Side-chain replacements in a minibinder for a Deinococcus transcriptional repressor

The binder covers an exposed strand of a Deinococcus transcriptional repressor, together with neighbouring loops and a helical patch. All structures and outcomes here come from computer prediction, and none was measured at the bench.

Target sequence: MTMVRNTRQRQAVLQALQTTRSHPDAASIHKAVRQDLPSISLGTVYRTLDALVAGGLAVTIERAGQATRYDFRRDDHHHHAVCRSCGAIFDLEVKDAPHLPPSQLPSGFQVADVRLEVHGFCAECQ

Starting binder, 66 residues: SIFDRMPDYTIFLFLPGGKVVVLNVYPEDGRTTIRVRAFDPRGRRLAAREATSMEEAMRTAAEIAQ

Backbone model:
């Protein structure tokens, strides 16, 4: 029996990984996530990171004598759909996403890359 | 369509120099809320704002990412 995962916690951890170019350890990620989820435990952060690695969204970086560091897999051309019920993550092509408003970028504002994450319900959770 | 209303979504704006702006979009009939957060290259939050339209959100992103 597959239980519903806490997708709010998963999304917060994933967003913390996605917003840094450093290779943070779990303690650093925990500190960042607490800005939005003050009651999240470090243990929950570890379990969430392990799930992201098992799911292929993060990789570990191991150095002797150092805490495990995590890197978001930066496939810059992949967008994601995330199931709110089970937390499953699917690749999403840009043409299948809701309208993005890039034409509303202010003059002089430069963007190197754009990534979309859509939150919904997968076929198994419908 | 398969959506009776627009789903929630997140836009990541990766900026030159390694800053990232994250837009959490919560569409609702008559009222859209967008959380706008900027992060430095190390993932530390520089600012957090709310906007009520994508136009406002993009202007806010430009202001807080400078």
């Amino acid at each position: 029996m597959t239980m519903v995962r806490n997708t709010r916690q998963r999304q917060a951890v994933l967003q913390a990984l996605q917003t840094t170019r450093s290779h943070p350890d779990a303690a650093s990620i925990h500190k960042a996530v607490r800005q939005d989820l003050p009651s999240i435990s470090l243990g929950t952060v570890y379990r969430t990171l392990d799930a992201l690695v098992a799911g292929g969204l993060a990789v570990t970086i191991e150095r002797a004598g150092q805490a495990t560091r995590y890197d978001f897999r930066r496939d810059d051309h992949h967008h994601h759909a995330v199931c709110r019920s089970c937390g499953a993550i699917f690749d999403l092509e840009v043409k299948d996403a809701p309208h993005l408003p890039p034409s509303q970028l202010p003059s002089g504002f430069q963007v190197a890359d754009v990534r979309l994450e859509v939150h919904g319900f997968c076929a198994e959770c419908q | 369509s398969i959506f009776d209303r627009m789903p929630d979504y997140t836009i990541f704006l990766f900026l030159p120099g390694g800053k990232v702006v994250v837009l959490n979009v919560y569409p609702e009939d008559g009222r859209t809320t967008i959380r706008v957060r900027a992060f430095d290259p190390r993932g530390r939050r520089l600012a957090a704002r709310e906007a009520t339209s994508m136009e406002e959100a993009m202007r806010t992103a430009a202001e807080i990412a400078q």

The binder's first strand pairs with target A112 to H119, its third strand faces target Q15, T19 and D36, and its helix lies against the target loop around P106. Each trial changes the binder and is compared with the baseline, the best design so far.

1. Could you say whether, after R35N, the binder is predicted to attach better than before? Result: No, about as before. Binder R35, on the third strand, forms a salt bridge with target D36, while asparagine finds no lasting partner. Binder R37 also pairs with D36, which may make the bridge dispensable. The baseline keeps R35.

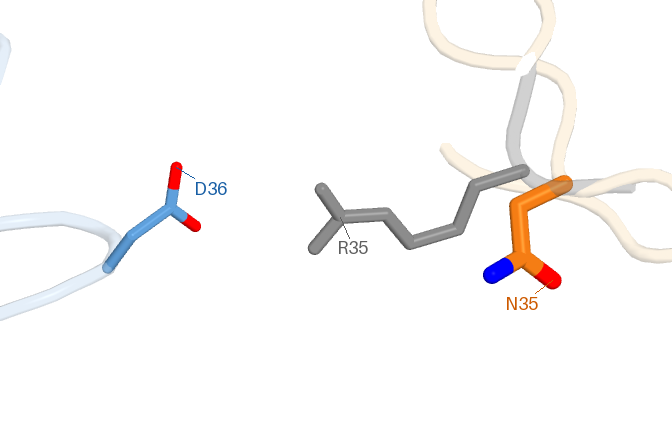
R35N beside target D36, with the old side chain gray, the new one orange and the target blue. Each close-up shows one of several predicted models, with close polar atoms joined by dashes; the text goes by what most predictions agree on, which may be fewer bonds.

2. If we make Y9E, do we lose predicted affinity? Result: No, we gain it. On the first strand, tyrosine touches target L116 and V118. Glutamate keeps only L116, and binder I11 loses target L100, so the contacts do not explain the gain. Y9E enters the baseline.

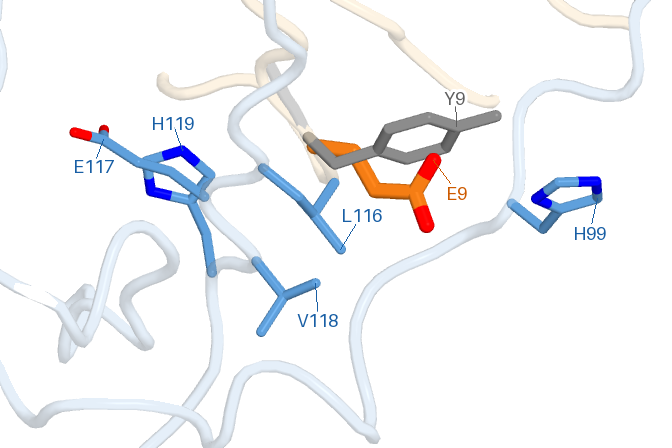
Y9E with target H99 and L116 to H119.

3. How does F14A change predicted affinity? Result: It probably lowers it sharply. Binder F14 makes backbone hydrogen bonds with target A112 and D113 and rests against D113 and R115. With alanine, the binder cannot be placed reliably, suggesting that the ring supports the strand pairing. F14 stays.

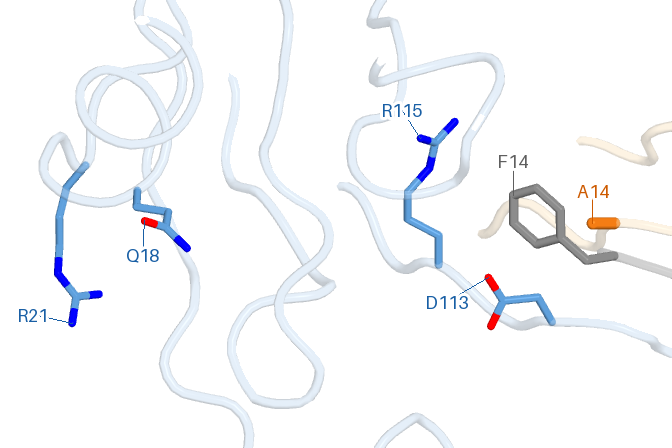
F14A with target Q18, R21, D113 and R115.

4. After M6D, M58T and R59V, is the binder expected to attach better? Result: No, it attaches less well. On the first strand, aspartate keeps methionine's backbone hydrogen bond to target R84 but loses its contacts with T7, Q11 and H119. In the binder's helix, position 58 trades target L100 for L105, and position 59, previously unengaged, grazes P106. Lost methionine packing may matter, but no replacement is tested alone. None is kept.

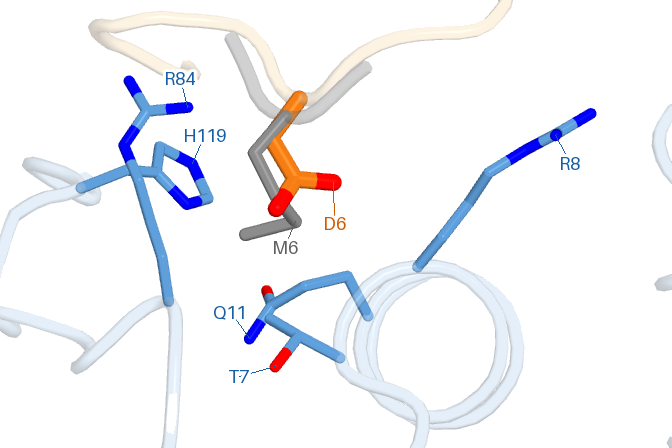
M6D with target T7, R8, Q11, R84 and H119.

5. If we make P7F, do we lose modelled affinity? Result: Yes, it falls steeply. The backbone of binder P7 hydrogen-bonds to target R84, whereas the variant has no dependable docking position. A bulky aromatic ring may fit poorly here. The baseline stands.

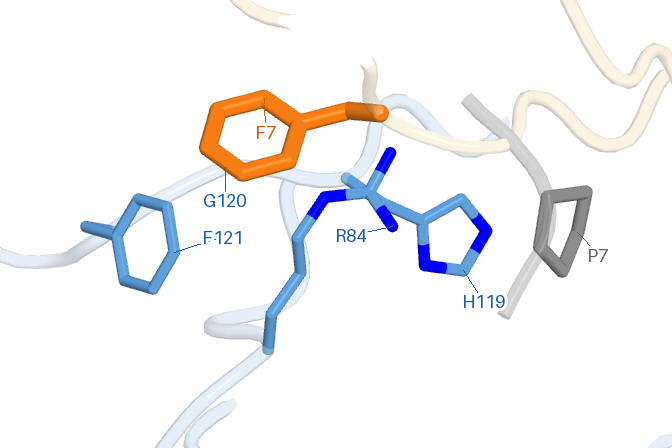
P7F overlaid on the earlier pose, with target R84 and H119 to F121.

6. How do L13V, L15F and R37Q together change computed affinity? Result: They probably lower it greatly. Binder L13 contacts target V114, binder L15 meets target F109 and V111, and binder R37 bonds to target Q15 and D36. The variant's placement is uncertain, so altered hydrophobic fit cannot be separated from lost charge. All are dropped.

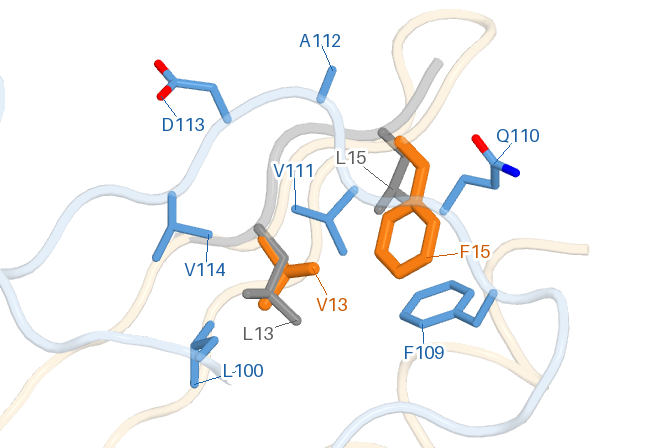
L13V and L15F overlaid on the earlier pose, with target L100 and F109 to V114.

7. Could you say whether L13A improves predicted attachment? Result: No, the binder attaches far less well. Leucine reaches from the first strand to target V114, and with alanine no convincing complex emerges. This hydrophobic spot seems to need more than a methyl group. L13 stays.

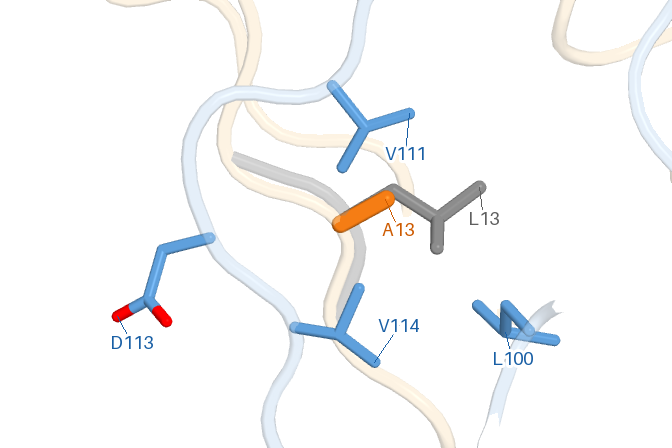
L13A overlaid on the earlier pose, with target L100, V111, D113 and V114.

8. If we make T10H, do we lose predicted affinity? Result: Yes, it falls a long way. Binder T10 pairs backbones with target E117 and hydrogen-bonds to H119; histidine leaves the binding arrangement unresolved. Threonine's compact, strand-favoring shape and its hydroxyl may both help. T10 remains.

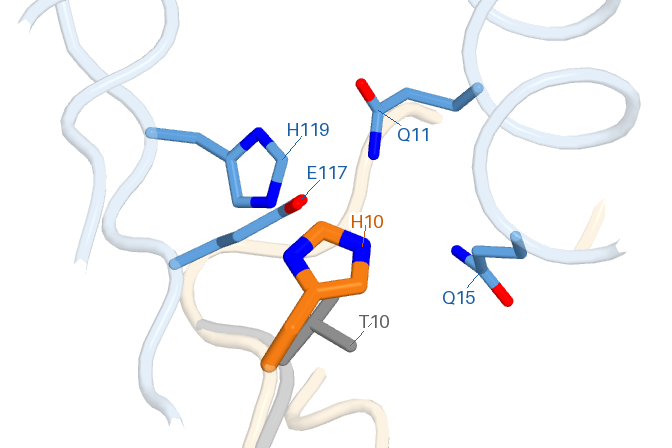
T10H overlaid on the earlier pose, with target Q11, Q15, E117 and H119.

9. How do D4Y, P7Q and R37K change expected affinity? Result: They probably raise it. Position 4 exchanges a salt bridge to target R8 for backbone pairing with F121 and contact with A123 and Q126. Position 7 exchanges its backbone bond to target R84 for pairing with H119, while touching R84 and F121. Binder K37 keeps the bridge to target D36 but loses the bond to Q15. Binder I2 and F3 also engage, while binder M6 releases target T7, Q11 and R84. Longer strand pairing plausibly explains the gain, though no single replacement can be credited. All three enter the baseline.

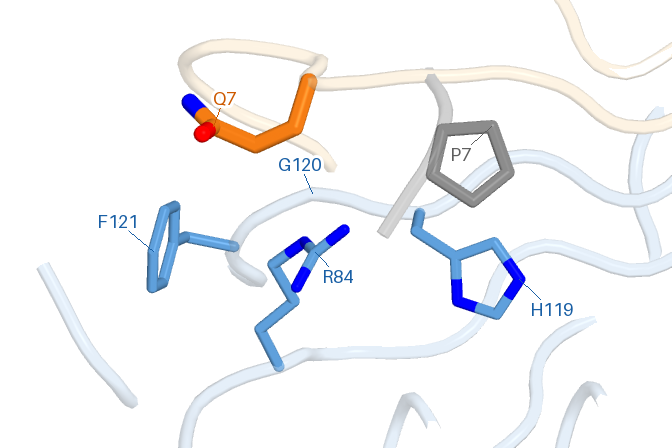
P7Q with target R84 and H119 to F121, the old binder overlaid on the new pose.

10. After F12Y, is the binder predicted to attach better? Result: No, about as before. Either ring touches target Q18 and R115, and backbone pairing with R115 persists. Tyrosine adds target Q15, perhaps offset by contacts lost at binder F14, P16 and M54. The baseline keeps F12.

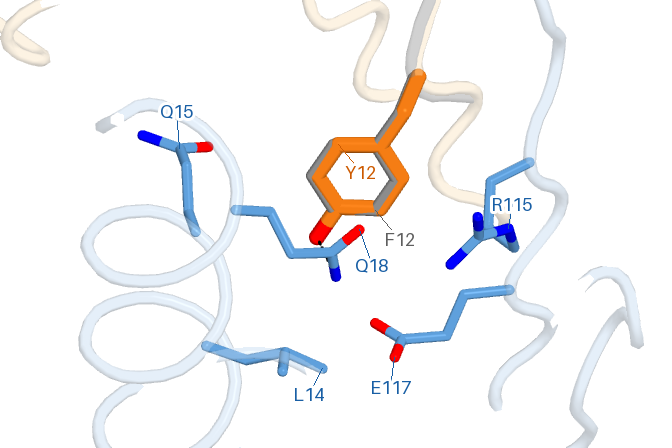
F12Y with target L14, Q15, Q18, R115 and E117.

11. If we make L15F alone, do we lose computed affinity? Result: Yes, it falls sharply. Leucine, ending the first strand, nestles against target F109 and V111, while the variant cannot be docked with confidence. Both side chains are hydrophobic, so size or shape is the likely problem. L15 stays.

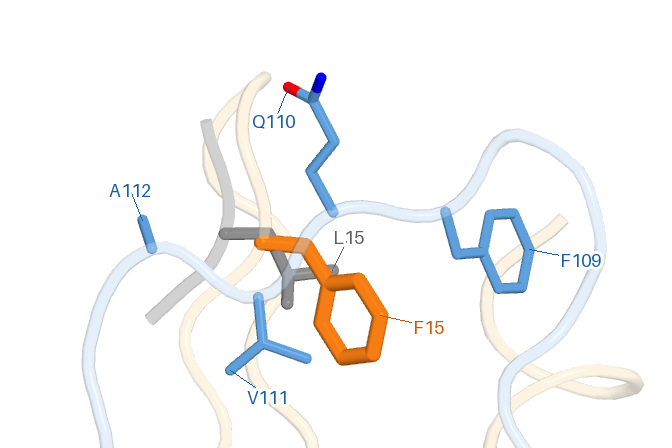
L15F with target F109 to A112.

12. How does F39L change predicted affinity? Result: It probably raises it. Both side chains touch target T19 from the third strand. Elsewhere, binder F3 gains target V118 and binder Y4 gains packing against target F121 and C122, while binder I2 and P16 lose contacts. The smaller leucine may let the sheet settle better, though the local contact does not show why. F39L enters the baseline.

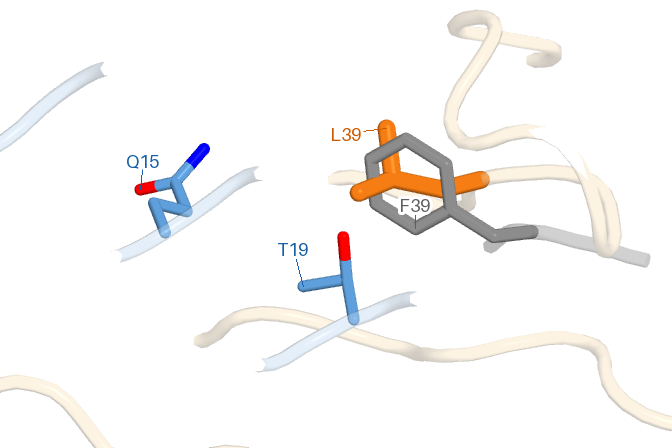
F39L with target Q15 and T19.

13. Could you say whether I11H improves modelled attachment? Result: No, the binder attaches much less well. Isoleucine, midway along the first strand, lies against target P101 and L116. Histidine yields no trustworthy complex, perhaps because a polar ring suits these nonpolar neighbours poorly. I11 remains.

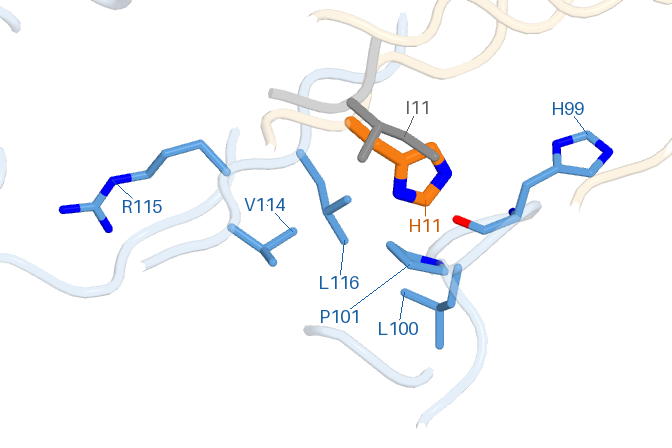
I11H overlaid on the earlier pose, with target H99 to P101 and V114 to L116.

14. If we make E9I, do we lose predicted affinity? Result: Yes, it falls greatly. In this baseline, glutamate touches target P98, H99 and V118 and hydrogen-bonds to H99's backbone and side chain. Isoleucine keeps those neighbours but cannot make the bonds, which likely matters, although contacts also shift at binder I2, F3 and Y4. E9 stays.

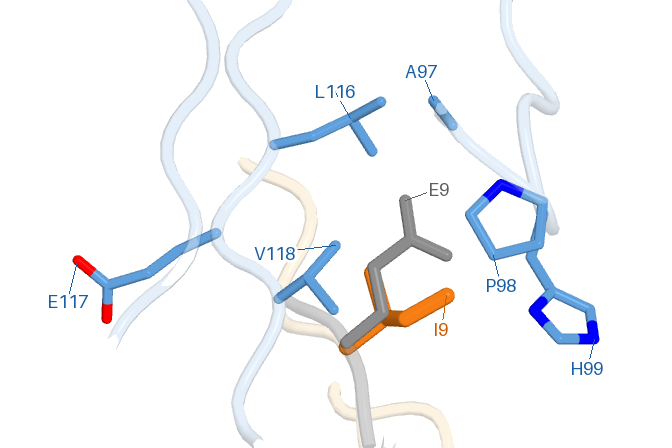
E9I with target A97 to H99 and L116 to V118.

15. How does Y4P change expected affinity? Result: It probably lowers it severely. Binder Y4 pairs backbones with target F121 and leans on F121, C122 and Q126. The variant finds no clear position, plausibly because proline lacks both the aromatic ring and the backbone NH used in strand pairing. Y4 is retained.

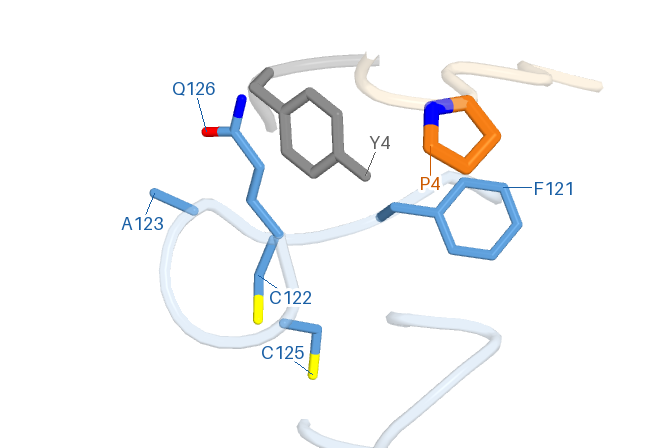
Y4P overlaid on the earlier pose, with target F121 to A123, C125 and Q126.

16. After Q7P, is the binder predicted to attach better? Result: No, it attaches far less well. Glutamine hydrogen-bonds to target R84, pairs with H119 and touches F121; restoring proline makes the placement unreliable. Earlier baselines tolerate proline, so it may conflict specifically with the extended strand pairing. Q7 stays.

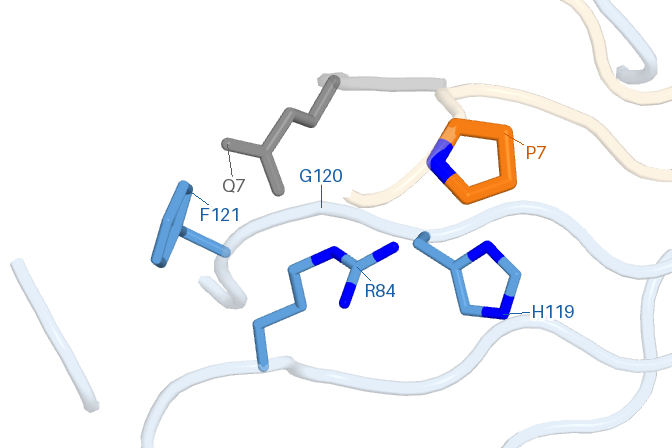
Q7P overlaid on the earlier pose, with target R84 and H119 to F121.

17. If we make E9Y, do we lose modelled affinity? Result: Yes, it falls steeply. Tyrosine touches target P98, L116 and V118 but loses glutamate's bonds to H99, and binder F3 and Y4 lose some packing. As with isoleucine, nonpolar contact seems a poor substitute for those bonds. E9 remains.

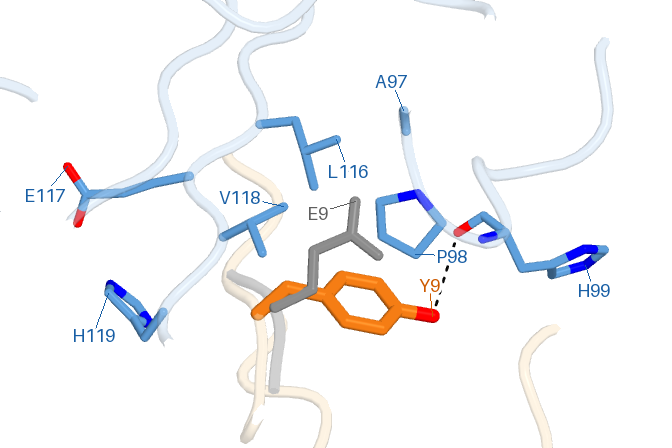
E9Y with target A97 to H99 and L116 to H119.

18. How does V20K change predicted affinity? Result: It probably leaves it about unchanged. Valine, on the second strand, touches target T19, whereas lysine makes no consistent contact, suggesting that this position contributes little. The baseline keeps V20.

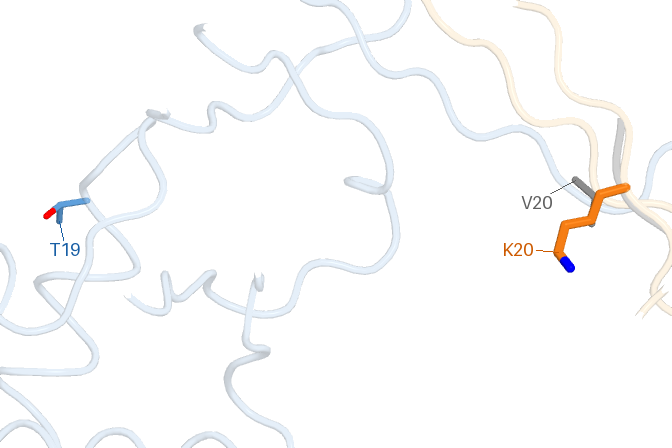
V20K with target T19.

The best design is the baseline from trial 12, carrying D4Y, P7Q, Y9E, R37K and F39L. It is predicted to bind far better than the starting design.

Final binder: SIFYRMQDETIFLFLPGGKVVVLNVYPEDGRTTIRVKALDPRGRRLAAREATSMEEAMRTAAEIAQ

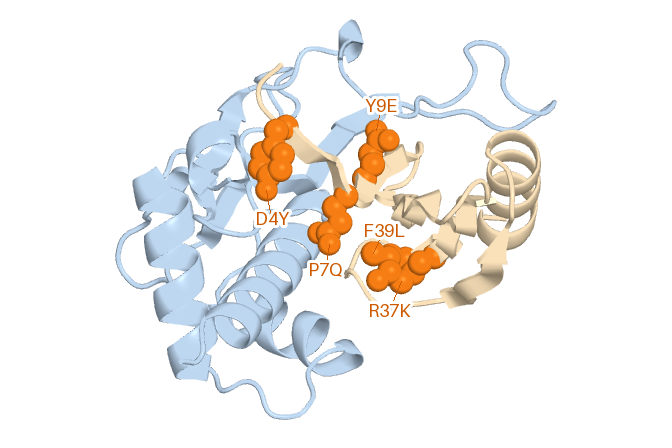
The final complex, with the target pale blue, the binder pale orange and side chains that differ from the start as orange spheres.

The predictions favor a long binder strand paired with target A112 to F121. Its early part does best with Y4 beside target F121, Q7 reaching target R84, E9 hydrogen-bonding to target H99, and a compact T10. Its later part needs well-fitted hydrophobic side chains: I11 against target P101 and L116, L13 and L15 against target F109, V111 and V114, and an aromatic F14 over target D113 and R115. On the third strand, leucine is preferred to phenylalanine at 39, and K37 preserves the salt bridge to target D36. Binder positions 12, 20 and 35 tolerate the replacements tried.

The predictions disfavor proline at 4 or 7 in the extended strand, phenylalanine at 7 or 15, isoleucine or tyrosine at 9, histidine at 10 or 11, and alanine at 13 or 14.